Side chain choices for a minibinder against a bacterial DUF1330 protein

A proline set within a helix was the most distinctive residue of this site on a bacterial DUF1330 domain-containing protein. Around it lay a mix of nonpolar and charged side chains, with strand and loop residues completing the surface. The binder was a helical miniprotein of 82 residues.

Target sequence: MTAYVIFIREKTNDPEELKLYSAKAPIGLEGHPVTPLAVYGVHEVIEGPEAEGAALLEFPSFEEAKAWYYSPAYQDAVQHRLKGGTYRGMIIEGIPKEEKGVFFE

Starting binder sequence: SNMAKPNGAFLKTARGRESLALVEEALRKSGNKKVLMMMFAEFADDGELADLAAANPEFGRVLRRYRRYEEERERERRRARQ

Folding the sequences together gives this model.
């Protein structure tokens, strides 16, 4: 079952820490079956509180998303993200590709 | 466009040397070079980017590719609003 990781940056607290995170985080993706779908590009808040941007990562399963997030390499990087900014983060279940036609027919 | 000239000041700082080491490692180990630039270039100023590009020519090539990509994307966004 495909899974997605969503990060919303609500505020930058320390841009120097986010600079360090930004150099480390791509290394943490190596060896994981991740497809980066959006990485803090142009955004528009259509409802709710303001945000500085969002990232969206696709994994083939919830377990692969968790394995990445809790991996030693990512956990080394994430300390800088959490010092450098205020975020909301979640892993969400996607819709199965094989079942899509049946589910929405 | 007028890029900042490298003067080496960033690389004389501990943070600058740490950034260079991490960027070099990312370039060696990661195929996600666009992700690197999308994340890193937001928080590094033009002088810092110039110093890194002077110290690592591959970073400079990736940064130039990224800047062209962003310029094309911005032009597309302006056209779509018309």
């Amino acid at each position: 079952m495909t899974a997605y990781v969503i990060f919303i940056r609500e505020k930058t607290n320390d841009p120097e820490e986010l600079k360090l995170y930004s150099a480390k985080a791509p290394i943490g993706l190596e060896g994981h079956p991740v497809t980066p779908l959006a990485v803090y590009g142009v955004h528009e808040v259509i409802e709710g509180p303001e945000a500085e941007g969002a990232a969206l990562l696709e994994f083939p399963s919830f377990e692969e998303a968790k394995a990445w997030y809790y991996s030693p390499a990512y956990q080394d990087a994430v300390q800088h993200r959490l010092k450098g900014g205020t975020y909301r983060g979640m892993i969400i279940e996607g819709i199965p590709k094989e079942e899509k036609g049946v589910f929405f027919e | 466009s007028n890029m900042a000239k490298p003067n080496g000041a960033f690389l004389k700082t501990a943070r600058g040397r740490e950034s260079l080491a991490l960027v070099e490692e990312a370039l060696r180990k990661s195929g996600n070079k666009k992700v690197l630039m999308m994340m890193f270039a937001e928080f590094a100023d033009d002088g810092e980017l110039a110093d890194l590009a002077a110290a690592n020519p591959e970073f400079g090539r990736v940064l130039r590719r990224y800047r062209r990509y962003e310029e094309e994307r911005e032009r597309e966004r302006r056209r779509a609003r018309q």

All the structures and effects here were predicted by a structural model, and none was verified by measurement. Every mutation was made in the binder, and each mutant was built on and compared with the incumbent, meaning the best design up to that point.

With Phe40 to Asp, the predicted affinity of the binder for the target fell sharply. Phe40, on the binder's second helix, had rested against the target's Lys19, Ser22 and Ala23, and the mutant could not be placed reliably on the target. A carboxylate is costly to remove from water, so it was probably a poor substitute for a nonpolar group on this patch.

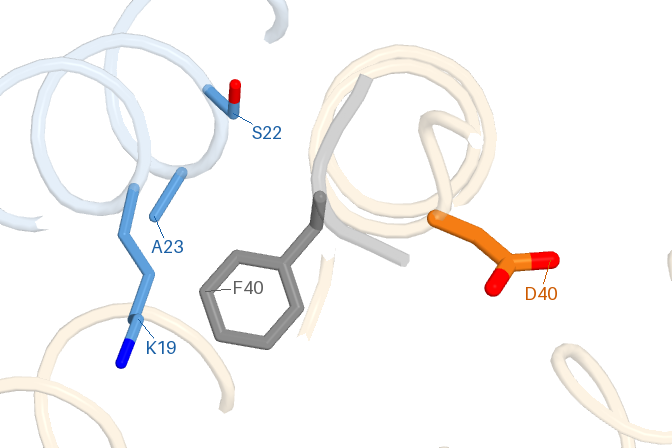
Phe40 to Asp, overlaid on the earlier pose, with the old side chain in gray, the new one in orange and the target's Lys19, Ser22 and Ala23 in blue. Dashes in these pictures mark polar contacts in a single prediction; the text follows the consensus of the predictions, so the two can differ.

Predicted affinity after Glu48 to Arg was greatly reduced. Glu48, on the binder's third helix, had formed a salt bridge with target Lys19 while lying near the like charge of target Glu16. The mutant had no dependable bound structure. Reversing the charge might have suited the target's glutamate, but losing the bridge and facing its lysine with another positive charge seemed to matter more.

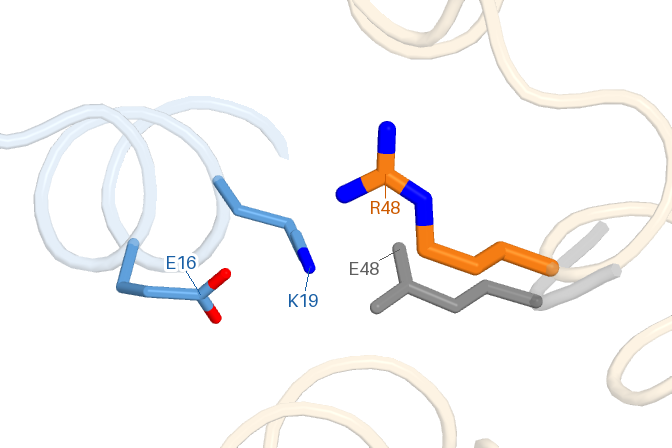
Glu48 to Arg, overlaid on the earlier pose, beside target Glu16 and Lys19.

The modelled affinity conferred by Ala26 to Leu together with Asn32 to Trp trailed the incumbent's by a wide margin. Ala26, on the binder's first helix, had touched target Ile27, while Asn32 in the following loop had met target Leu29 and hydrogen bonded to target Glu30. No convincing complex emerged. Both replacements were bulkier and may have crowded the interface, but neither could be blamed individually.

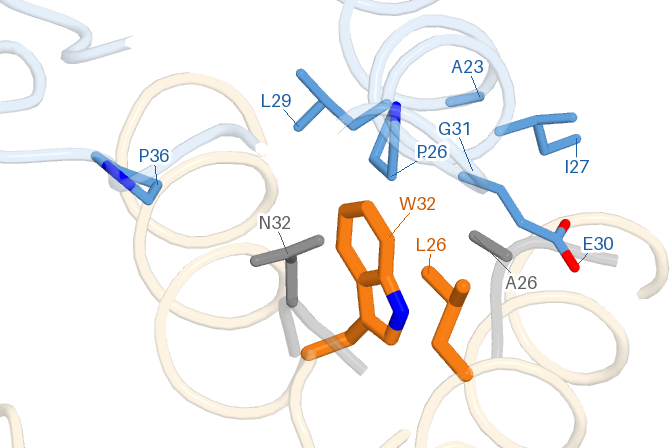
Ala26 to Leu and Asn32 to Trp, with target residues including Pro26, Ile27, Leu29 and Glu30.

The takeaway for Arg15 to Phe plus Leu22 to Glu was that predicted binding deteriorated badly. On the binder's first helix, Arg15 had lain against target Leu20, and Leu22 against target Ala23 and Lys24. The mutant's placement was uncertain. Putting a charge where leucine had packed was a plausible cause, although the two mutations were not separated.

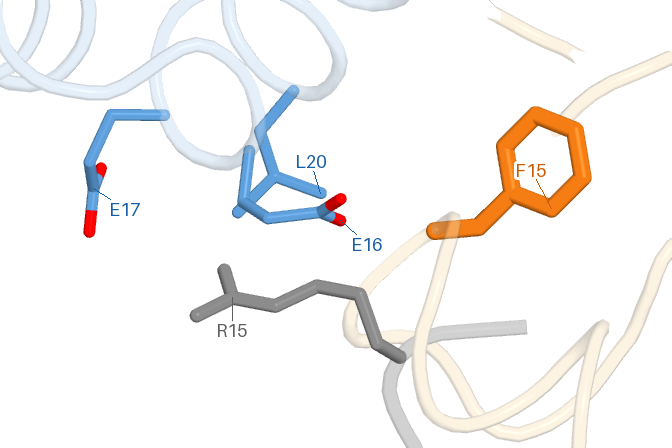
Arg15 to Phe, overlaid on the earlier pose, near target Glu16, Glu17 and Leu20.

Put simply, Gly31 to Ser was predicted to make the binder stick more tightly. In the loop between the binder's first two helices, glycine had hydrogen bonded to target Glu30 through its backbone. Serine kept that bond and added one from its hydroxyl, which may have steadied the loop. Elsewhere, binder Arg15 reached target Glu16, binder Leu22 reached target Leu20, and binder Lys29 settled against target Ile27. This mutant became the incumbent.

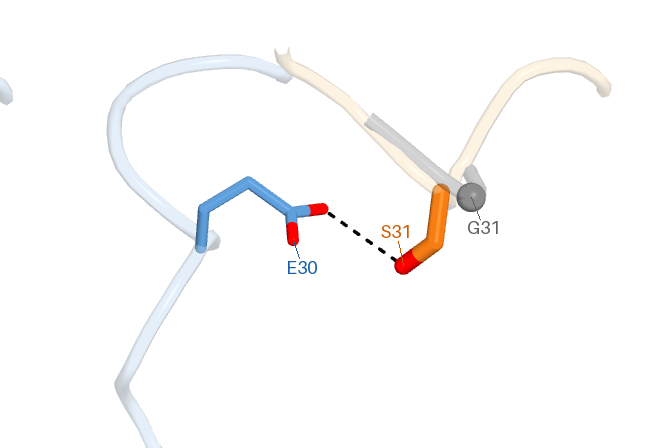
Gly31 to Ser next to target Glu30.

With Met39 to Trp, the computed affinity dropped steeply. Met39, on the binder's second helix, had fitted among the target's Tyr21, Ser22 and Val39 and made a backbone hydrogen bond to that serine. Tryptophan left the binding mode unresolved. Its rigid, fused rings may have been too broad for a space to which methionine could adapt.

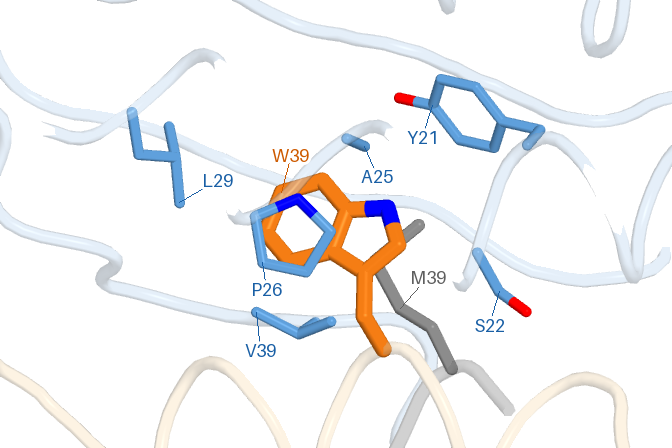
Met39 to Trp among target Tyr21, Ser22, Ala25, Pro26, Leu29 and Val39.

Expected affinity after Lys29 to Thr was much reduced. Lys29, at the end of the binder's first helix, had leaned on target Ile27, whereas threonine only grazed target Glu30. Binder Leu22 also lost its contact with target Leu20. Lysine's long hydrocarbon stem can act as a packing surface, and the short, branched threonine probably lacked the reach to replace it.

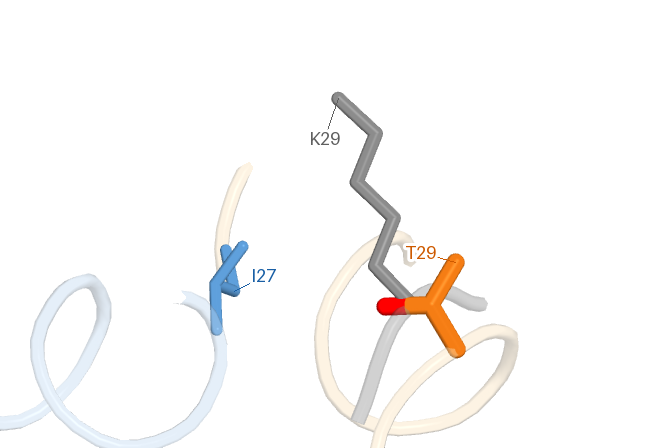
Lys29 to Thr beside target Ile27.

The predicted affinity conferred by Glu25 to Ile fell far short of the incumbent's. Glu25, on the binder's first helix, had also lain against target Ile27, so a nonpolar replacement looked reasonable, yet no trustworthy complex resulted. The contacts did not explain this. One possibility was that isoleucine, which branches right next to the backbone, sat awkwardly at this point in the helix.

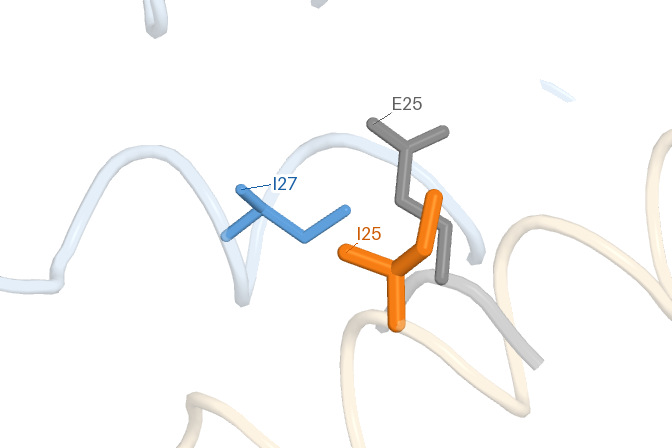
Glu25 to Ile beside target Ile27.

For Leu36 to His, the takeaway was that modelled binding deteriorated severely. Leu36, on the binder's second helix, had covered target Pro26, and the mutant found no well-defined position on the target. A proline ring offers a nonpolar face with nothing to hydrogen bond to, which likely made it a poor partner for the more polar histidine.

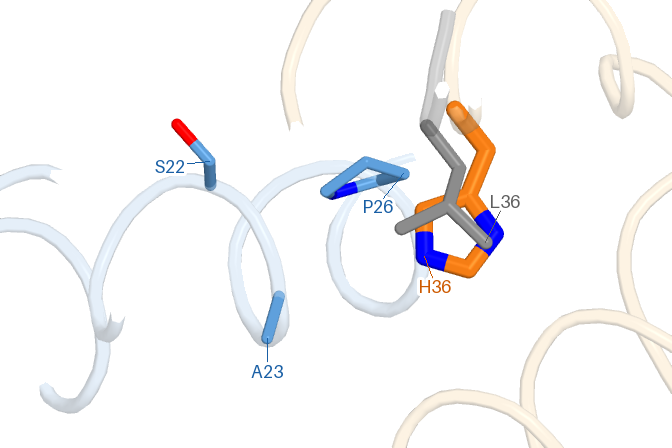
Leu36 to His near target Ser22, Ala23 and Pro26.

In plain terms, Arg15 to Leu made the binder hold the target more tightly in the prediction. In the incumbent, this first-helix arginine had touched target Glu16. Leucine kept that contact and also packed against target Leu20. Pairing two leucines probably buried nonpolar surface more effectively than the flexible, charged arginine had, and Leu15 was carried forward alongside Ser31.

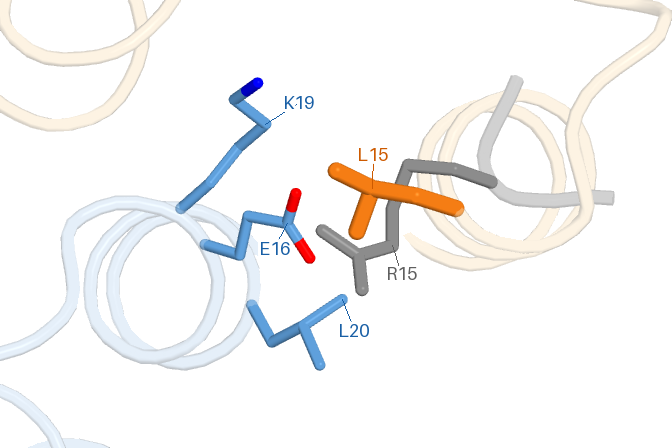
Arg15 to Leu with target Glu16, Lys19 and Leu20.

With Ala44 to Tyr, the predicted affinity rose substantially. Alanine, in the loop after the binder's second helix, had scarcely reached target Lys19. Tyrosine lay against that lysine and hydrogen bonded to its backbone. Binder Met39 also gained contact with target Pro26, and binder Met39 and Glu42 both met target Tyr40. In exchange, binder Ser30 lost its hydrogen bonds to the target's Pro26 backbone and Glu30, and binder Asn32 left target Leu29. The added packing apparently outweighed those losses, and Tyr44 joined the incumbent.

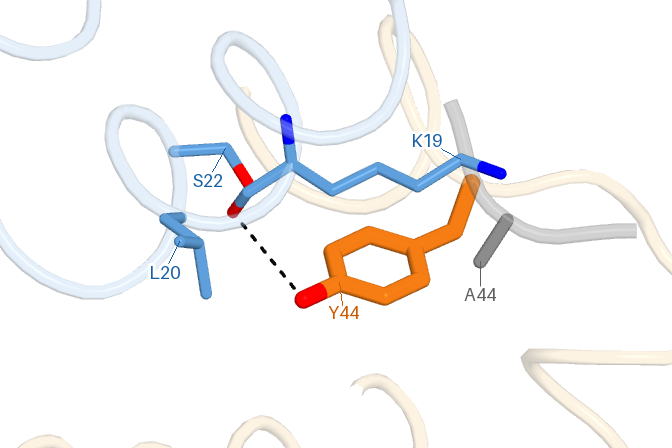
Ala44 to Tyr with target Lys19, Leu20 and Ser22.

Computed affinity after Tyr44 to Phe was essentially unchanged. Phenylalanine still rested on target Lys19 but had no hydroxyl to bond with its backbone. This suggested that the ring supplied most of the benefit and the hydrogen bond added little, perhaps because it merely replaced a bond to water. The incumbent kept its tyrosine.

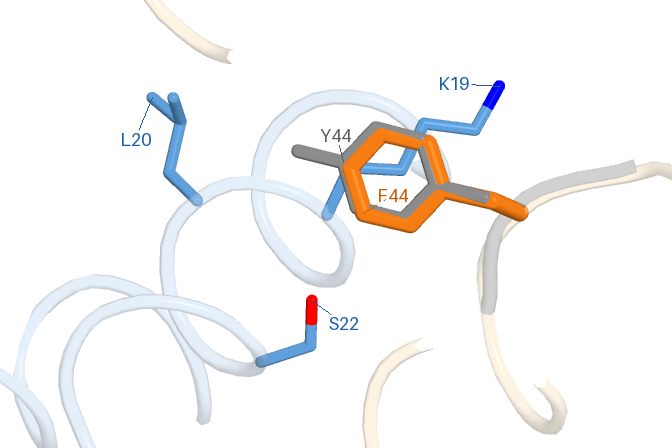
Tyr44 to Phe with target Lys19, Leu20 and Ser22.

The expected affinity conferred by Tyr44 to Leu trailed that of the incumbent. Leucine touched target Lys19 without the backbone hydrogen bond. Binder Glu48 gained packing against the same lysine, while binder Ser30 came away from target Pro26. Since phenylalanine had managed without the bond, the likelier shortcoming was the lack of a broad, flat ring to lay along the lysine.

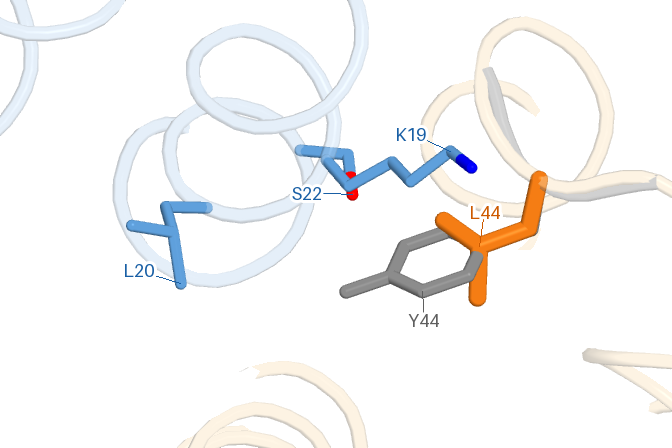
Tyr44 to Leu with target Lys19, Leu20 and Ser22.

The takeaway for Leu36 to Lys was that predicted binding deteriorated. Lysine stayed against target Pro26 and even formed a salt bridge with target Glu30. However, binder Lys29 shifted from target Ile27 to target Glu30, binder Leu22 lost target Leu20, and binder Ser30 lost target Pro26, although binder Glu48 gained packing on target Lys19. The new charge pair seemingly did not repay the disturbed nonpolar contacts, and the binder kept Leu36.

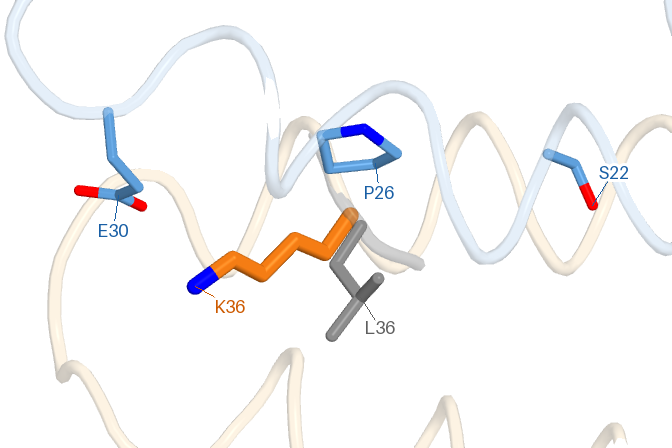
Leu36 to Lys near target Ser22, Pro26 and Glu30.

Put simply, Ser30 to Val combined with Phe40 to Leu was expected to make the binder stick more tightly. Binder Ser30, by then without its hydrogen bonds to the target, had touched only target Pro26, and valine extended that loop contact to target Ile27. Binder Phe40 had been left touching only target Ala23, whereas leucine met both target Ser22 and Ala23. Either mutation could have improved the nonpolar fit, so neither earned the credit alone. Both were carried forward.

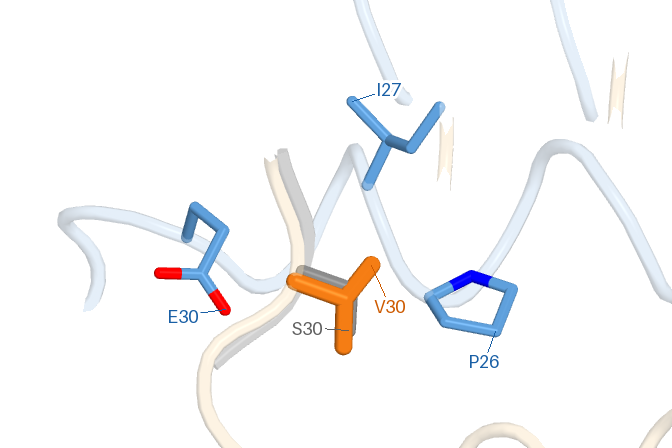
Ser30 to Val with target Pro26, Ile27 and Glu30.

With Glu25 to Leu, the modelled affinity stayed about where it was. Leucine lay against target Ile27 as glutamate had, so the charge seemed dispensable and extra hydrophobicity brought no clear reward. The contrast with isoleucine was consistent with a problem of shape, though that mutation had been made in an earlier incumbent. The binder retained Glu25.

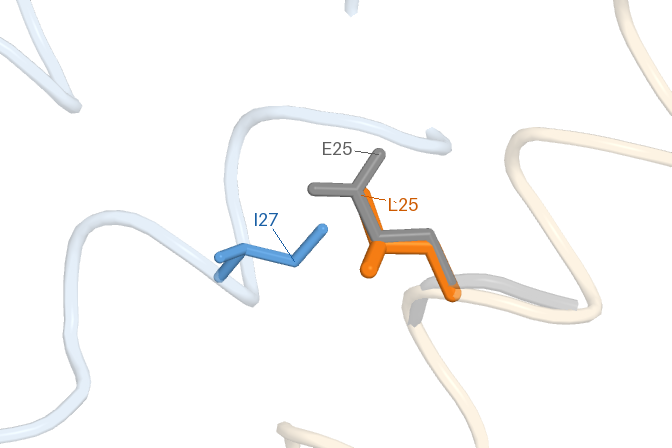
Glu25 to Leu beside target Ile27.

Predicted affinity after Met39 to Tyr was roughly unchanged. Tyrosine preserved methionine's contacts with the target's Tyr21, Ser22, Pro26, Val39 and Tyr40, and added target Ala25. The space apparently accepted a single aromatic ring, where tryptophan had fared badly in an earlier background. The extra contact gave no evident advantage, and the binder kept Met39.

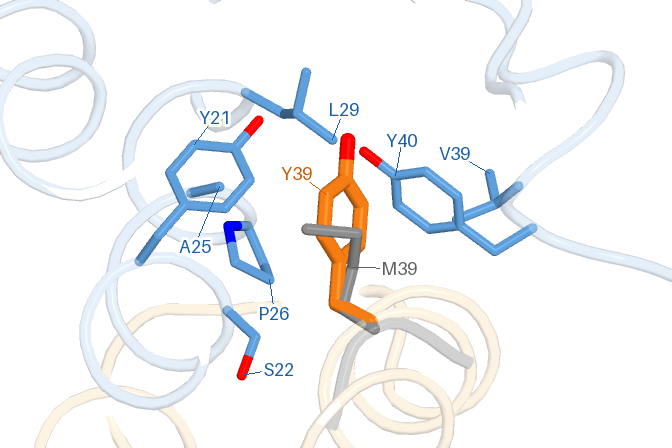
Met39 to Tyr among target Tyr21, Ser22, Ala25, Pro26, Leu29, Val39 and Tyr40.

The computed affinity conferred by Leu15 to His together with Tyr44 to Gln trailed the incumbent's. Histidine hydrogen bonded to target Glu16 and still touched target Leu20, while glutamine kept both the packing on target Lys19 and the bond to its backbone. Binder Asp45 gained a salt bridge to that lysine, but binder Glu48 came near the like charge of target Glu16, binder Leu22 lost target Leu20, and binder Phe43 lost target Lys19. Polar contacts appeared to be a poor trade for nonpolar packing, though the loss could not be assigned to either mutation. Neither was kept.

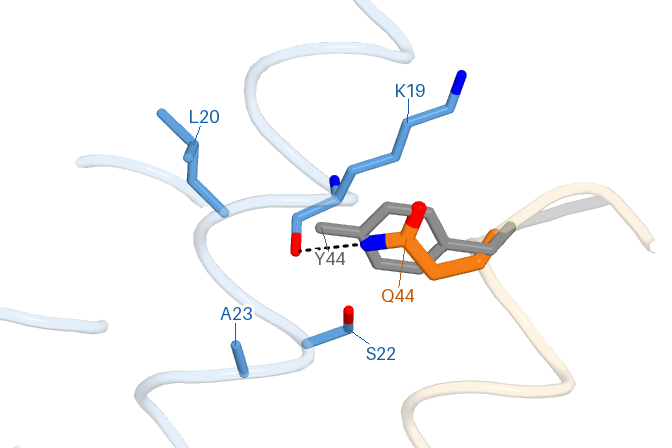
Tyr44 to Gln with target Lys19, Leu20, Ser22 and Ala23.

The best design overall carried Arg15 to Leu, Ser30 to Val, Gly31 to Ser, Phe40 to Leu and Ala44 to Tyr. It was predicted to bind far better than the starting design, and its interface was modelled with confidence.

Final binder sequence: SNMAKPNGAFLKTALGRESLALVEEALRKVSNKKVLMMMLAEFYDDGELADLAAANPEFGRVLRRYRRYEEERERERRRARQ

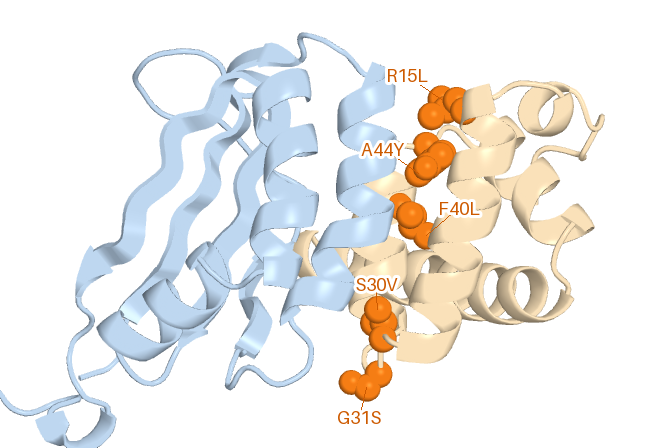
The whole final complex, with the target in pale blue, the binder in pale orange and the side chains that differ from the start as orange spheres.

Taken together, the predictions favored a binder that covered the target's helical stretch from Glu16 to Ile27 with well-fitted, mostly nonpolar side chains. The largest gain came from an aromatic ring at binder position 44 against target Lys19, where tyrosine and phenylalanine served about equally and leucine did less well. Leucines at binder positions 15 and 22 covered target Leu20, binder Leu36 suited target Pro26, and the long side chain of binder Lys29 reached target Ile27. Binder position 39 took methionine or tyrosine, spanning from the target's helix to its Val39 and Tyr40, and binder Val30 and Leu40 were favored as a pair. Among polar contacts, the predictions supported binder Ser31 bonding to target Glu30 and binder Glu48 pairing with target Lys19. Binder Glu42, bridged to target Arg9, and the broadly packed binder Phe43 also belonged to the interface but were never varied.

The predictions argued against aspartate at binder position 40, a charge reversal at 48, histidine or lysine at 36, tryptophan at 39, isoleucine at 25 and threonine at 29. They also disfavored three paired changes in the binder: added bulk at 26 and 32, phenylalanine at 15 with glutamate at 22, and polar residues at both 15 and 44. An added hydrogen bond or salt bridge was not enough by itself on this surface, and looked worthwhile only when the surrounding nonpolar packing survived.